Interviewer: What is the target?

Designer: A methyltransferase from the nematode Panagrellus redivivus, or possibly one domain of it. Every structure and binding effect here is a computational prediction, with no laboratory measurement behind it.

Interviewer: The target sequence is MICNAPVFKALKSFDVKEPTFPSVSTWIETFVEAECTSLERFEVTDAILSSFEIDKKIFLKFFKAQRDNFIFIFSLAFETDWYDFTKLLENLLGEHFECGEIDDSKQKKAVHVHFKTGMRWEYTLRNDLTSLHIP

The starting binder, a 94-residue minibinder, is HRSPRQEEALRRLDELIARGAARALELSTDERIEVVRRLRDLVLEISDSPDIKAQAELYRRSFSDSIASAKSNDEAAATLIMALKQFRLLADRS

A model of the two together, with the target as the first chain:
């Protein structure tokens, strides 16, 4: 009933500003439950370390369900502990995503991490998860 | 364990949730905020727990603020749907 609401079939953009309730993880789970596939953008504004505490299987399911131009953005509040941040990021993205240089000439499905310094990291699905299927 | 009065409040909560979900896209910002307020009030009737009651007020404030600041009608409606879900879960913890 709640997960069948029509809004989840057409939603294009969603923004979560930390500190938020419910958590980012709860929002992701809800979009998966609602079978939302329409998103072009999901942004976590002022992201903190706990913003990255998402089950990687649920995150992957959410990410893969979206359109080919979908961008998930973590815009950091900054001042993060580099070591703890790197571990959280590897836990969430390391298995199924690869980090690369942002190519502004292509709009492709990705996870972005935006630092307060202006530095940006881009994660895309590893080739085995985006392999061409040739009949 | 719930009294008959608390069981009636829970039934009213489920009715409000059903109507709120069905009308989430068509409601105005003020109407969505009023639904959130009524959700809080019903949880206050359902629960004897001071902690749950305090959380219900925090939920009301947070969801009302999020609905008021939503960047689009679709975001506000999605936020109301989340509020319906979260208030129901809070009632279940009572």
């Amino acid at each position: 009933m709640i997960c069948n609401a029509p809004v989840f079939k057409a939603l294009k953009s969603f923004d979560v500003k930390e500190p938020t309730f419910p958590s980012v993880s709860t929002w992701i789970e809800t979009f998966v439950e609602a079978e939302c596939t329409s998103l072009e953008r999901f942004e976590v504004t002022d992201a903190i370390l706990s913003s990255f505490e998402i089950d990687k299987k649920i995150f992957l399911k959410f990410f893969k369900a979206q359109r080919d131009n979908f961008i998930f953005i973590f815009s950091l509040a900054f001042e993060t502990d580099w070591y703890d941040f790197t571990k959280l990021l590897e836990n969430l993205l390391g298995e199924h995503f690869e980090c690369g240089e942002i190519d502004d000439s292509k709009q492709k499905k990705a996870v972005h991490v935006h630092f307060k310094t202006g530095m940006r990291w881009e994660y895309t699905l590893r080739n085995d998860l985006t392999s061409l299927h040739i009949p | 364990h719930r009294s008959p009065r608390q069981e009636e409040a829970l039934r009213r909560l489920d009715e409000l949730i059903a109507r709120g979900a069905a009308r989430a896209l068509e409601l105005s910002t003020d109407e969505r905020i009023e639904v959130v307020r009524r959700l809080r009030d019903l949880v206050l009737e359902i629960s004897d727990s001071p902690d749950i009651k305090a959380q219900a007020e925090l939920y009301r404030r947070s969801f009302s603020d999020s609905i008021a600041s939503a960047k689009s009608n679709d975001e506000a409606a999605a936020t109301l749907i989340m509020a319906l879900k979260q208030f129901r879960l809070l009632a279940d913890r009572s």

Where does it sit?

Designer: On a largely hydrophobic site near the target's N-terminus, including helical Ile2, Val7, Phe8, Trp27 and Thr30, strand residues Phe14 and Asp15, and a loop bearing Phe21 and Pro22. The binder's helix 4 makes most of the contacts, helped by helices 1 and 3.

Interviewer: The starting design is our running best. What does Y59W/E75F do to it?

Designer: The binder's Tyr59, in helix 3, rests on the target's Phe21, and Glu75, in helix 4, on its Phe14. The pair is predicted to weaken binding. Both new rings keep those partners, and the binder's Ser62 reaches Phe21, but its Asp74 leaves Val7 and its Gln86 leaves Phe21. Either mutation could be responsible.

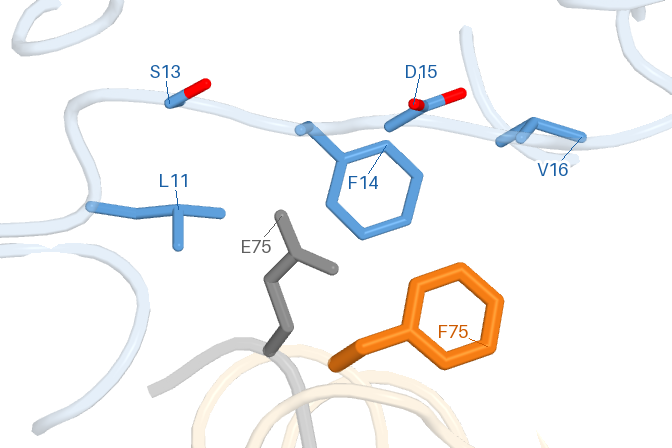
E75F beside target residues Leu11 and Ser13 to Val16, with the old side chain gray, the new one orange and the target blue. In every panel, a dashed line is a polar contact in that particular model; the description keeps to bonds found in a majority of the models.

Interviewer: And F63Y/M82Q?

Designer: Phe63, in binder helix 3, touches the target's Phe21 and Pro22, while Met82, in helix 4, lies against its Pro22, Thr26, Trp27 and Thr30. Predicted binding weakens sharply, and no reliable pose emerges. Both mutations add polarity to greasy contacts, a plausible cause.

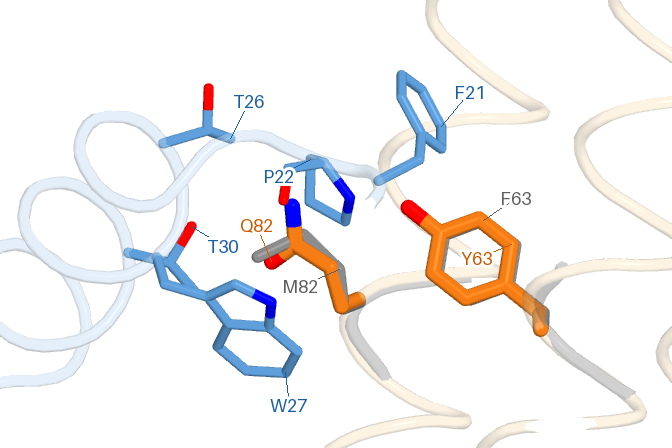
F63Y/M82Q laid onto the earlier pose, near target Phe21, Pro22, Thr26, Trp27 and Thr30.

Interviewer: What about K71Q/M82R?

Designer: Lys71, in a binder loop, forms a salt bridge with the target's Asp15, and Met82 sits by its Trp27. This mutant is predicted to weaken binding greatly, leaving its placement uncertain. Glutamine cannot keep the ion pair, and arginine may be costly to bury.

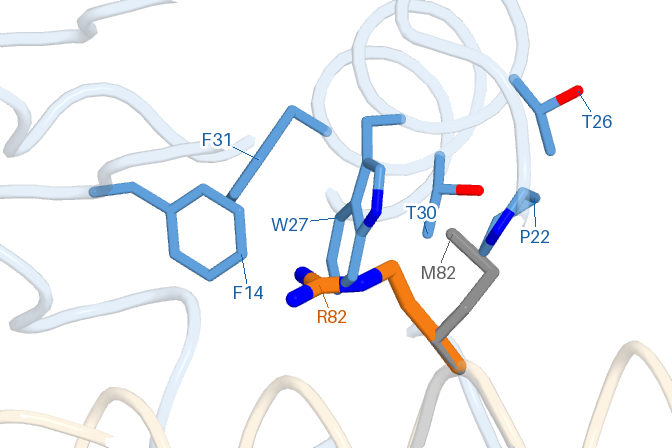
M82R superposed on the earlier pose, among target Phe14, Pro22, Thr26, Trp27, Thr30 and Phe31.

Interviewer: How does A78N/L84M fare?

Designer: Both are in binder helix 4, where Ala78 nestles against the target's Val7 and Phe8, and Leu84 grazes its Ile2. Together they are predicted to weaken binding severely. The binder shifts pose, with Asn78 brushing the target's Thr117 and Met84 finding no steady partner. Perhaps the original patch cannot accommodate an amide.

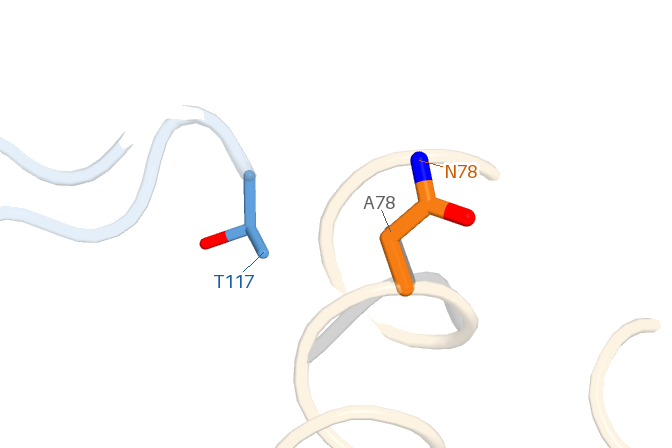
A78N near target Thr117, with the old binder laid onto the new pose.

Interviewer: What happens with A18L?

Designer: Ala18, in binder helix 1, has no lasting contact with the target. Leucine there is predicted to weaken binding. It makes no steady contact either, so the interface offers no explanation.

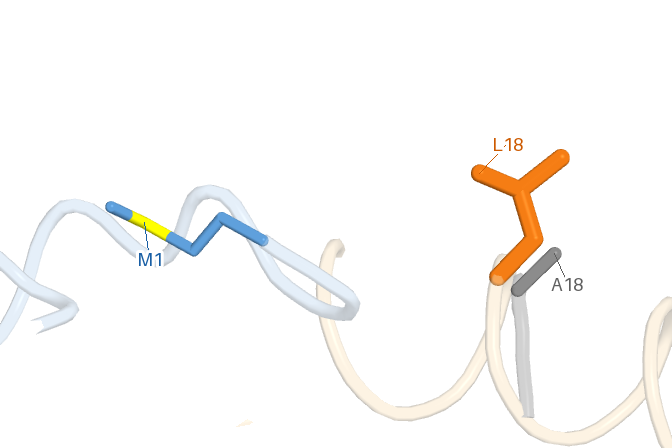
A18L shown with the target's Met1.

Interviewer: And A78N alone?

Designer: It replaces the methyl group facing the target's Val7 and Phe8, and is predicted to weaken binding, though less than with L84M. Again the pose changes and Asn78 only skims the target's Thr117. Asparagine is thus enough to displace the modelled binder, probably because that nonpolar patch cannot satisfy its hydrogen bonds.

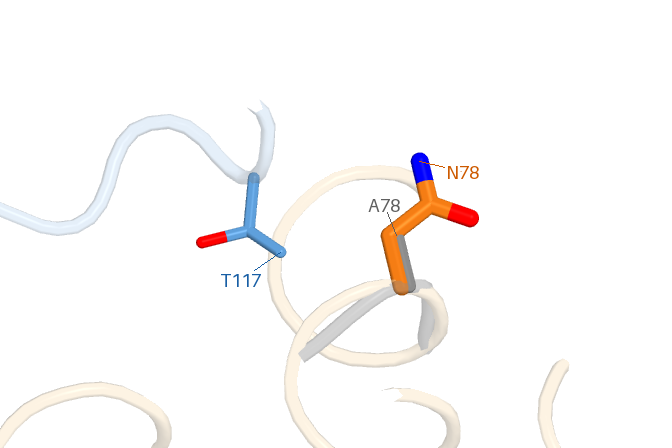
A78N beside target Thr117, with the previous binder superposed on the new pose.

Interviewer: What does M82T/L84M give?

Designer: The binder's Met82 spans the target's Pro22, Thr26, Trp27 and Thr30, while its Leu84 just reaches Ile2. The prediction is much weaker binding, without a dependable pose. Short, branched threonine may lack methionine's reach, though L84M could contribute too.

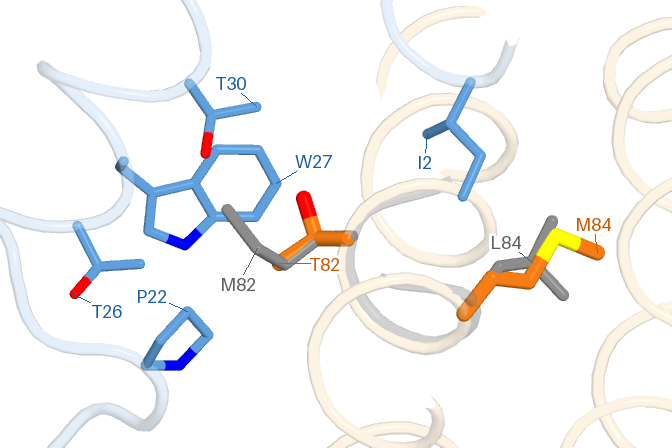
M82T/L84M placed on the earlier pose, with target Ile2, Pro22, Thr26, Trp27 and Thr30.

Interviewer: How about Q86Y?

Designer: Gln86, in binder helix 4, leans on the target's Phe21 and Pro22. Tyrosine is predicted to leave binding about the same. It keeps both partners and adds Thr26, but the binder's Lys85 loses its salt bridge with the target's Glu33, so gain and loss may cancel.

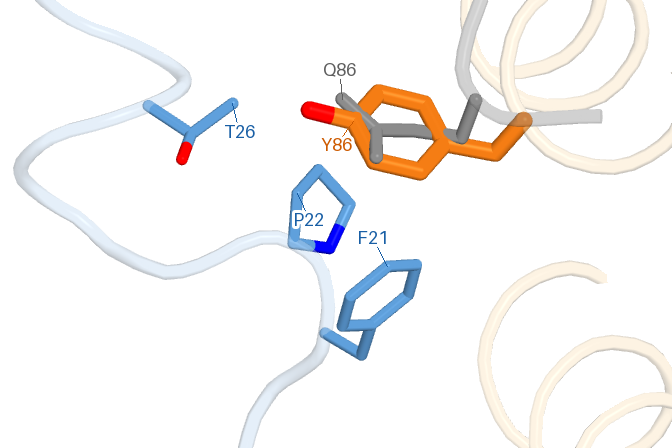
Q86Y alongside target Phe21, Pro22 and Thr26.

Interviewer: What of L25H/K71R?

Designer: Leu25, in binder helix 1, covers the target's Pro6 and Val7, and Lys71 pairs with its Asp15. These mutations are predicted to weaken binding. His25 retains only a glancing contact with Val7. Arg71 keeps the salt bridge but comes close to the target's Arg41, so lost packing, charge repulsion or both could be responsible.

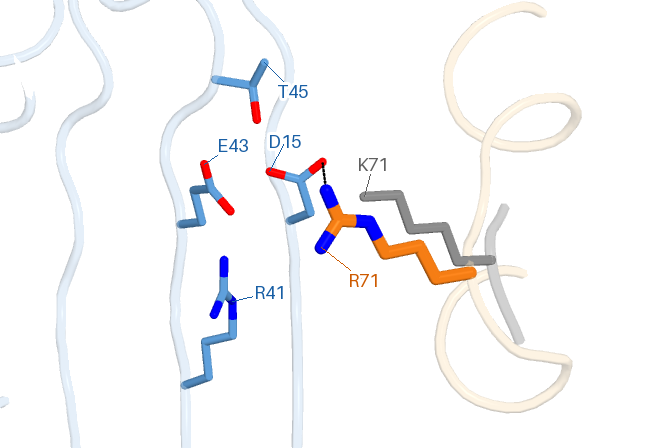
K71R with target Asp15, Arg41, Glu43 and Thr45.

Interviewer: And F63D?

Designer: That removes the binder's ring from the target's Phe21 and Pro22. Predicted binding is essentially unchanged. Asp63 merely brushes Phe21 and Trp27, and the binder's Met82 and Gln86 lose Pro22 and Phe21 respectively. However, its Leu58 and Ser62 now meet Phe21, and its Tyr59 meets Pro22, so helix 3 seems to compensate.

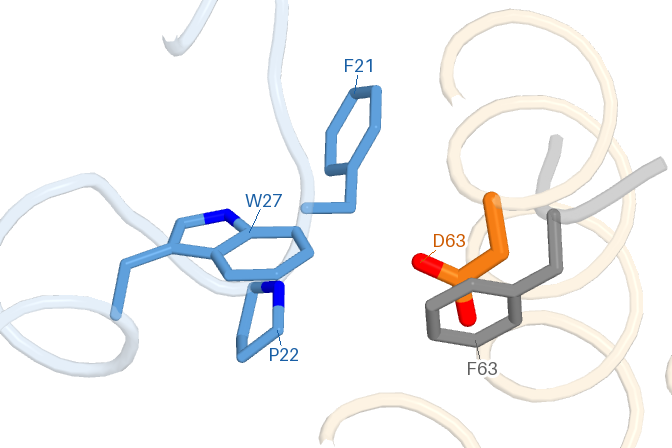
F63D near target Phe21, Pro22 and Trp27.

Interviewer: What comes of E75D/I81N?

Designer: In binder helix 4, Glu75 lies on the target's Phe14, and Ile81 on its Ile2, Ala5 and Phe8. This mutant is predicted to weaken binding drastically, and no pose can be trusted. Asparagine probably suits that hydrophobic cluster poorly, but shortening residue 75 may also matter.

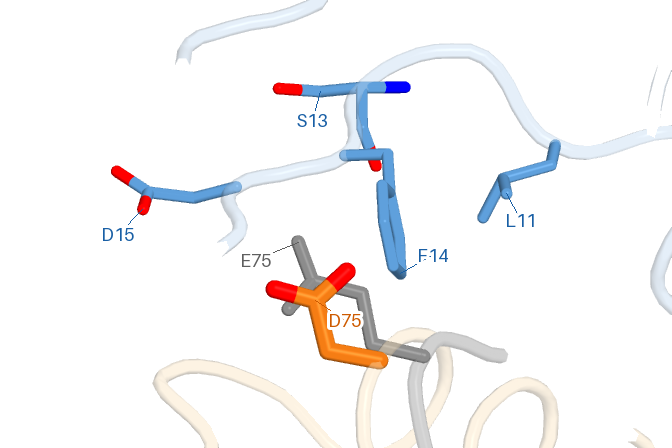
E75D beside target Leu11, Ser13, Phe14 and Asp15.

Interviewer: What does Y59W do by itself?

Designer: The binder's Tyr59 packs against the target's Phe21. Tryptophan is predicted to strengthen binding, and this mutant becomes the running best. Trp59 keeps the same partner, while the binder's Gln86 loses Pro22. The broader ring may cover Phe21 better, although the contacts alone don't establish that. It also points to E75F as the liability in the earlier pair.

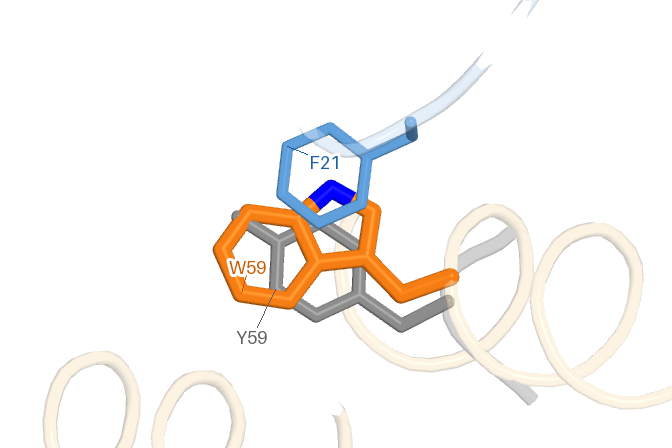
Y59W against the target's Phe21.

Interviewer: With Trp59 in place, what about A78G?

Designer: The binder's Ala78 faces the target's Val7 and Phe8. Removing its methyl group is predicted to weaken binding greatly, with no convincing pose left. Glycine probably both leaves a gap and loosens helix 4.

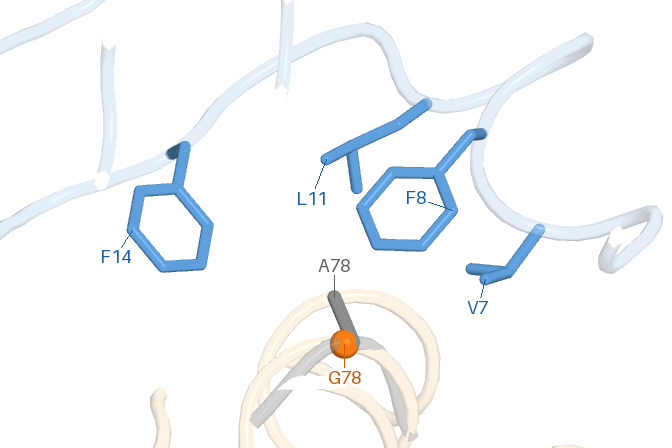
A78G laid onto the earlier pose, near target Val7, Phe8, Leu11 and Phe14.

Interviewer: And A77E/M82E?

Designer: Ala77, in binder helix 4, lightly touches the target's Val7, and Met82 sits by its Trp27 and Thr30. A steep weakening of binding is predicted, and the binder has no well-defined position. Two carboxylates would face largely nonpolar surface, where shedding their water is likely expensive.

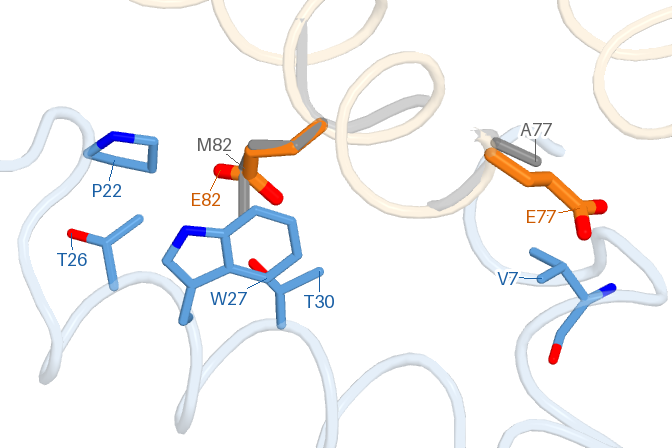
A77E/M82E on the earlier pose, with target Val7, Pro22, Thr26, Trp27 and Thr30.

Interviewer: How does F63Y behave as a single mutation?

Designer: The binder's Phe63 contacts the target's Phe21 and Pro22. Adding the hydroxyl is predicted to weaken binding. Tyr63 stays on Phe21 and hydrogen-bonds to its backbone, but leaves Pro22. The binder's Gln86 regains Pro22, while its Met82 loses Thr26. Since aspartate was tolerated before Trp59 was added, polarity alone is an unlikely cause; the longer side chain may fit awkwardly.

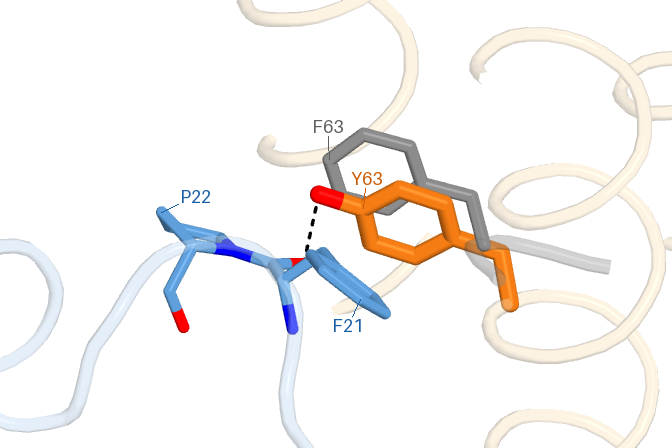
F63Y next to target Phe21 and Pro22.

Interviewer: What about E75S?

Designer: In the running best, the binder's Glu75 touches the target's Ser13 and Phe14 and hydrogen-bonds to the Asp15 backbone. Serine is predicted to make little difference to binding. It drops Ser13, keeps the rest and adds another hydrogen bond to Asp15. The binder's Lys71 trades its Asp15 salt bridge for a backbone hydrogen bond and pairs with the target's Glu43. Its Ala78 swaps Val7 for Phe14, and its Met82 loses Thr26. These exchanges apparently balance.

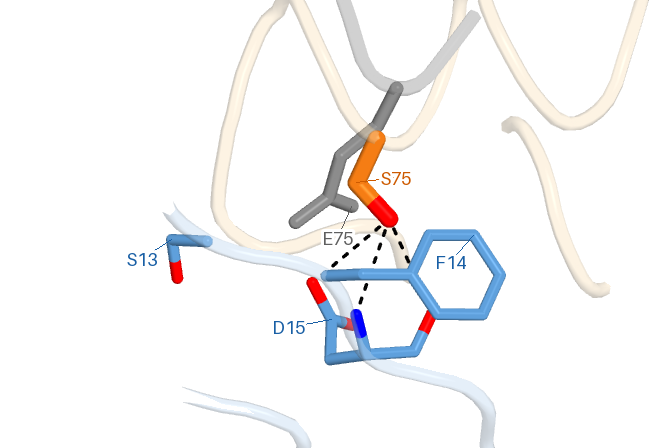
E75S along target Ser13, Phe14 and Asp15.

Interviewer: And E31G/A78V?

Designer: Glu31, in binder helix 2, has no steady target contact, while Ala78 meets the target's Val7 and Phe8. The combination is predicted to strengthen binding and becomes the running best, retaining Trp59. Val78 keeps both partners and also reaches the target's Phe14, Trp27 and Phe31; Gly31 stays off the interface. The binder's Gln86 picks up Pro22, while its Ile81 loses Ala5 and its Lys85 loses Ile2. Fuller hydrophobic packing is a plausible reason, but neither mutation is tested alone.

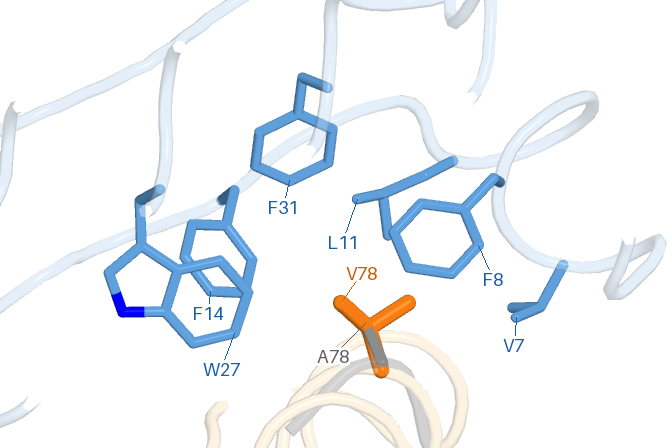
A78V among target Val7, Phe8, Leu11, Phe14, Trp27 and Phe31.

Interviewer: On that design, what does E75Q do?

Designer: Here the binder's Glu75 rests on the target's Ser13 and Phe14. Glutamine is predicted to strengthen binding, giving a new running best. It leaves Ser13, keeps Phe14 and hydrogen-bonds to the Asp15 backbone, although the binder's Val78 loses Phe14 and its Gln86 loses Pro22. Serine and phenylalanine also removed the charge without apparent benefit, so glutamine may work by combining neutrality, length and hydrogen bonding beside an acidic residue.

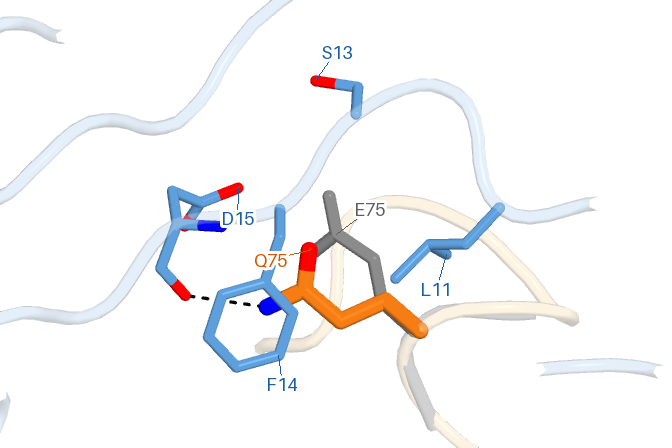
E75Q with target Leu11, Ser13, Phe14 and Asp15.

Interviewer: Which design is best overall?

Designer: The one carrying E31G/Y59W/E75Q/A78V. It is predicted to bind far more strongly than the start, with a confidently modelled interface.

Its sequence is HRSPRQEEALRRLDELIARGAARALELSTDGRIEVVRRLRDLVLEISDSPDIKAQAELWRRSFSDSIASAKSNDQAAVTLIMALKQFRLLADRS

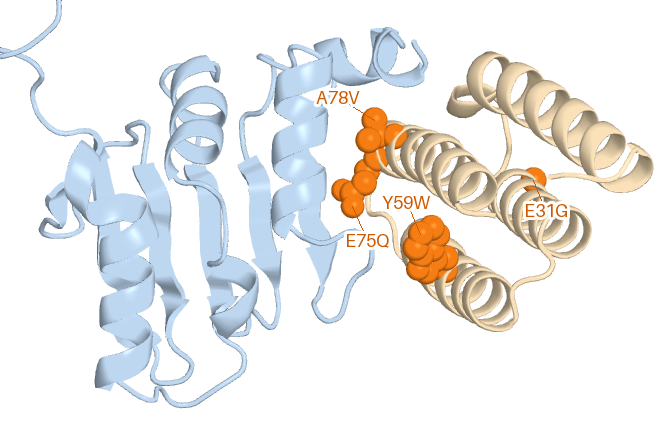
The final complex, with the target pale blue, the binder pale orange and the side chains that differ from the start as orange spheres.

Interviewer: So what does this target want from a binder?

Designer: The predictions favor a hydrophobic face on helix 4: Val78 against the target's Val7, Phe8, Trp27 and Phe31, Ile81 against its Ile2 and Phe8, and Met82 against its Pro22, Trp27 and Thr30. Around that core, they favor Trp59 on the target's Phe21 and a neutral, hydrogen-bonding Gln75 at its Phe14 and Asp15. The best design also retains Leu25 on the target's Val7, Lys71 by its Asp15 and Lys85 paired with its Glu33. Binder positions 63 and 86 allow some variation.

They disfavor glycine or asparagine at binder position 78, tyrosine at 63, leucine at 18 and probably phenylalanine at 75. Polar or charged replacements at 81 and 82 also look worth avoiding, although each comes only alongside another mutation.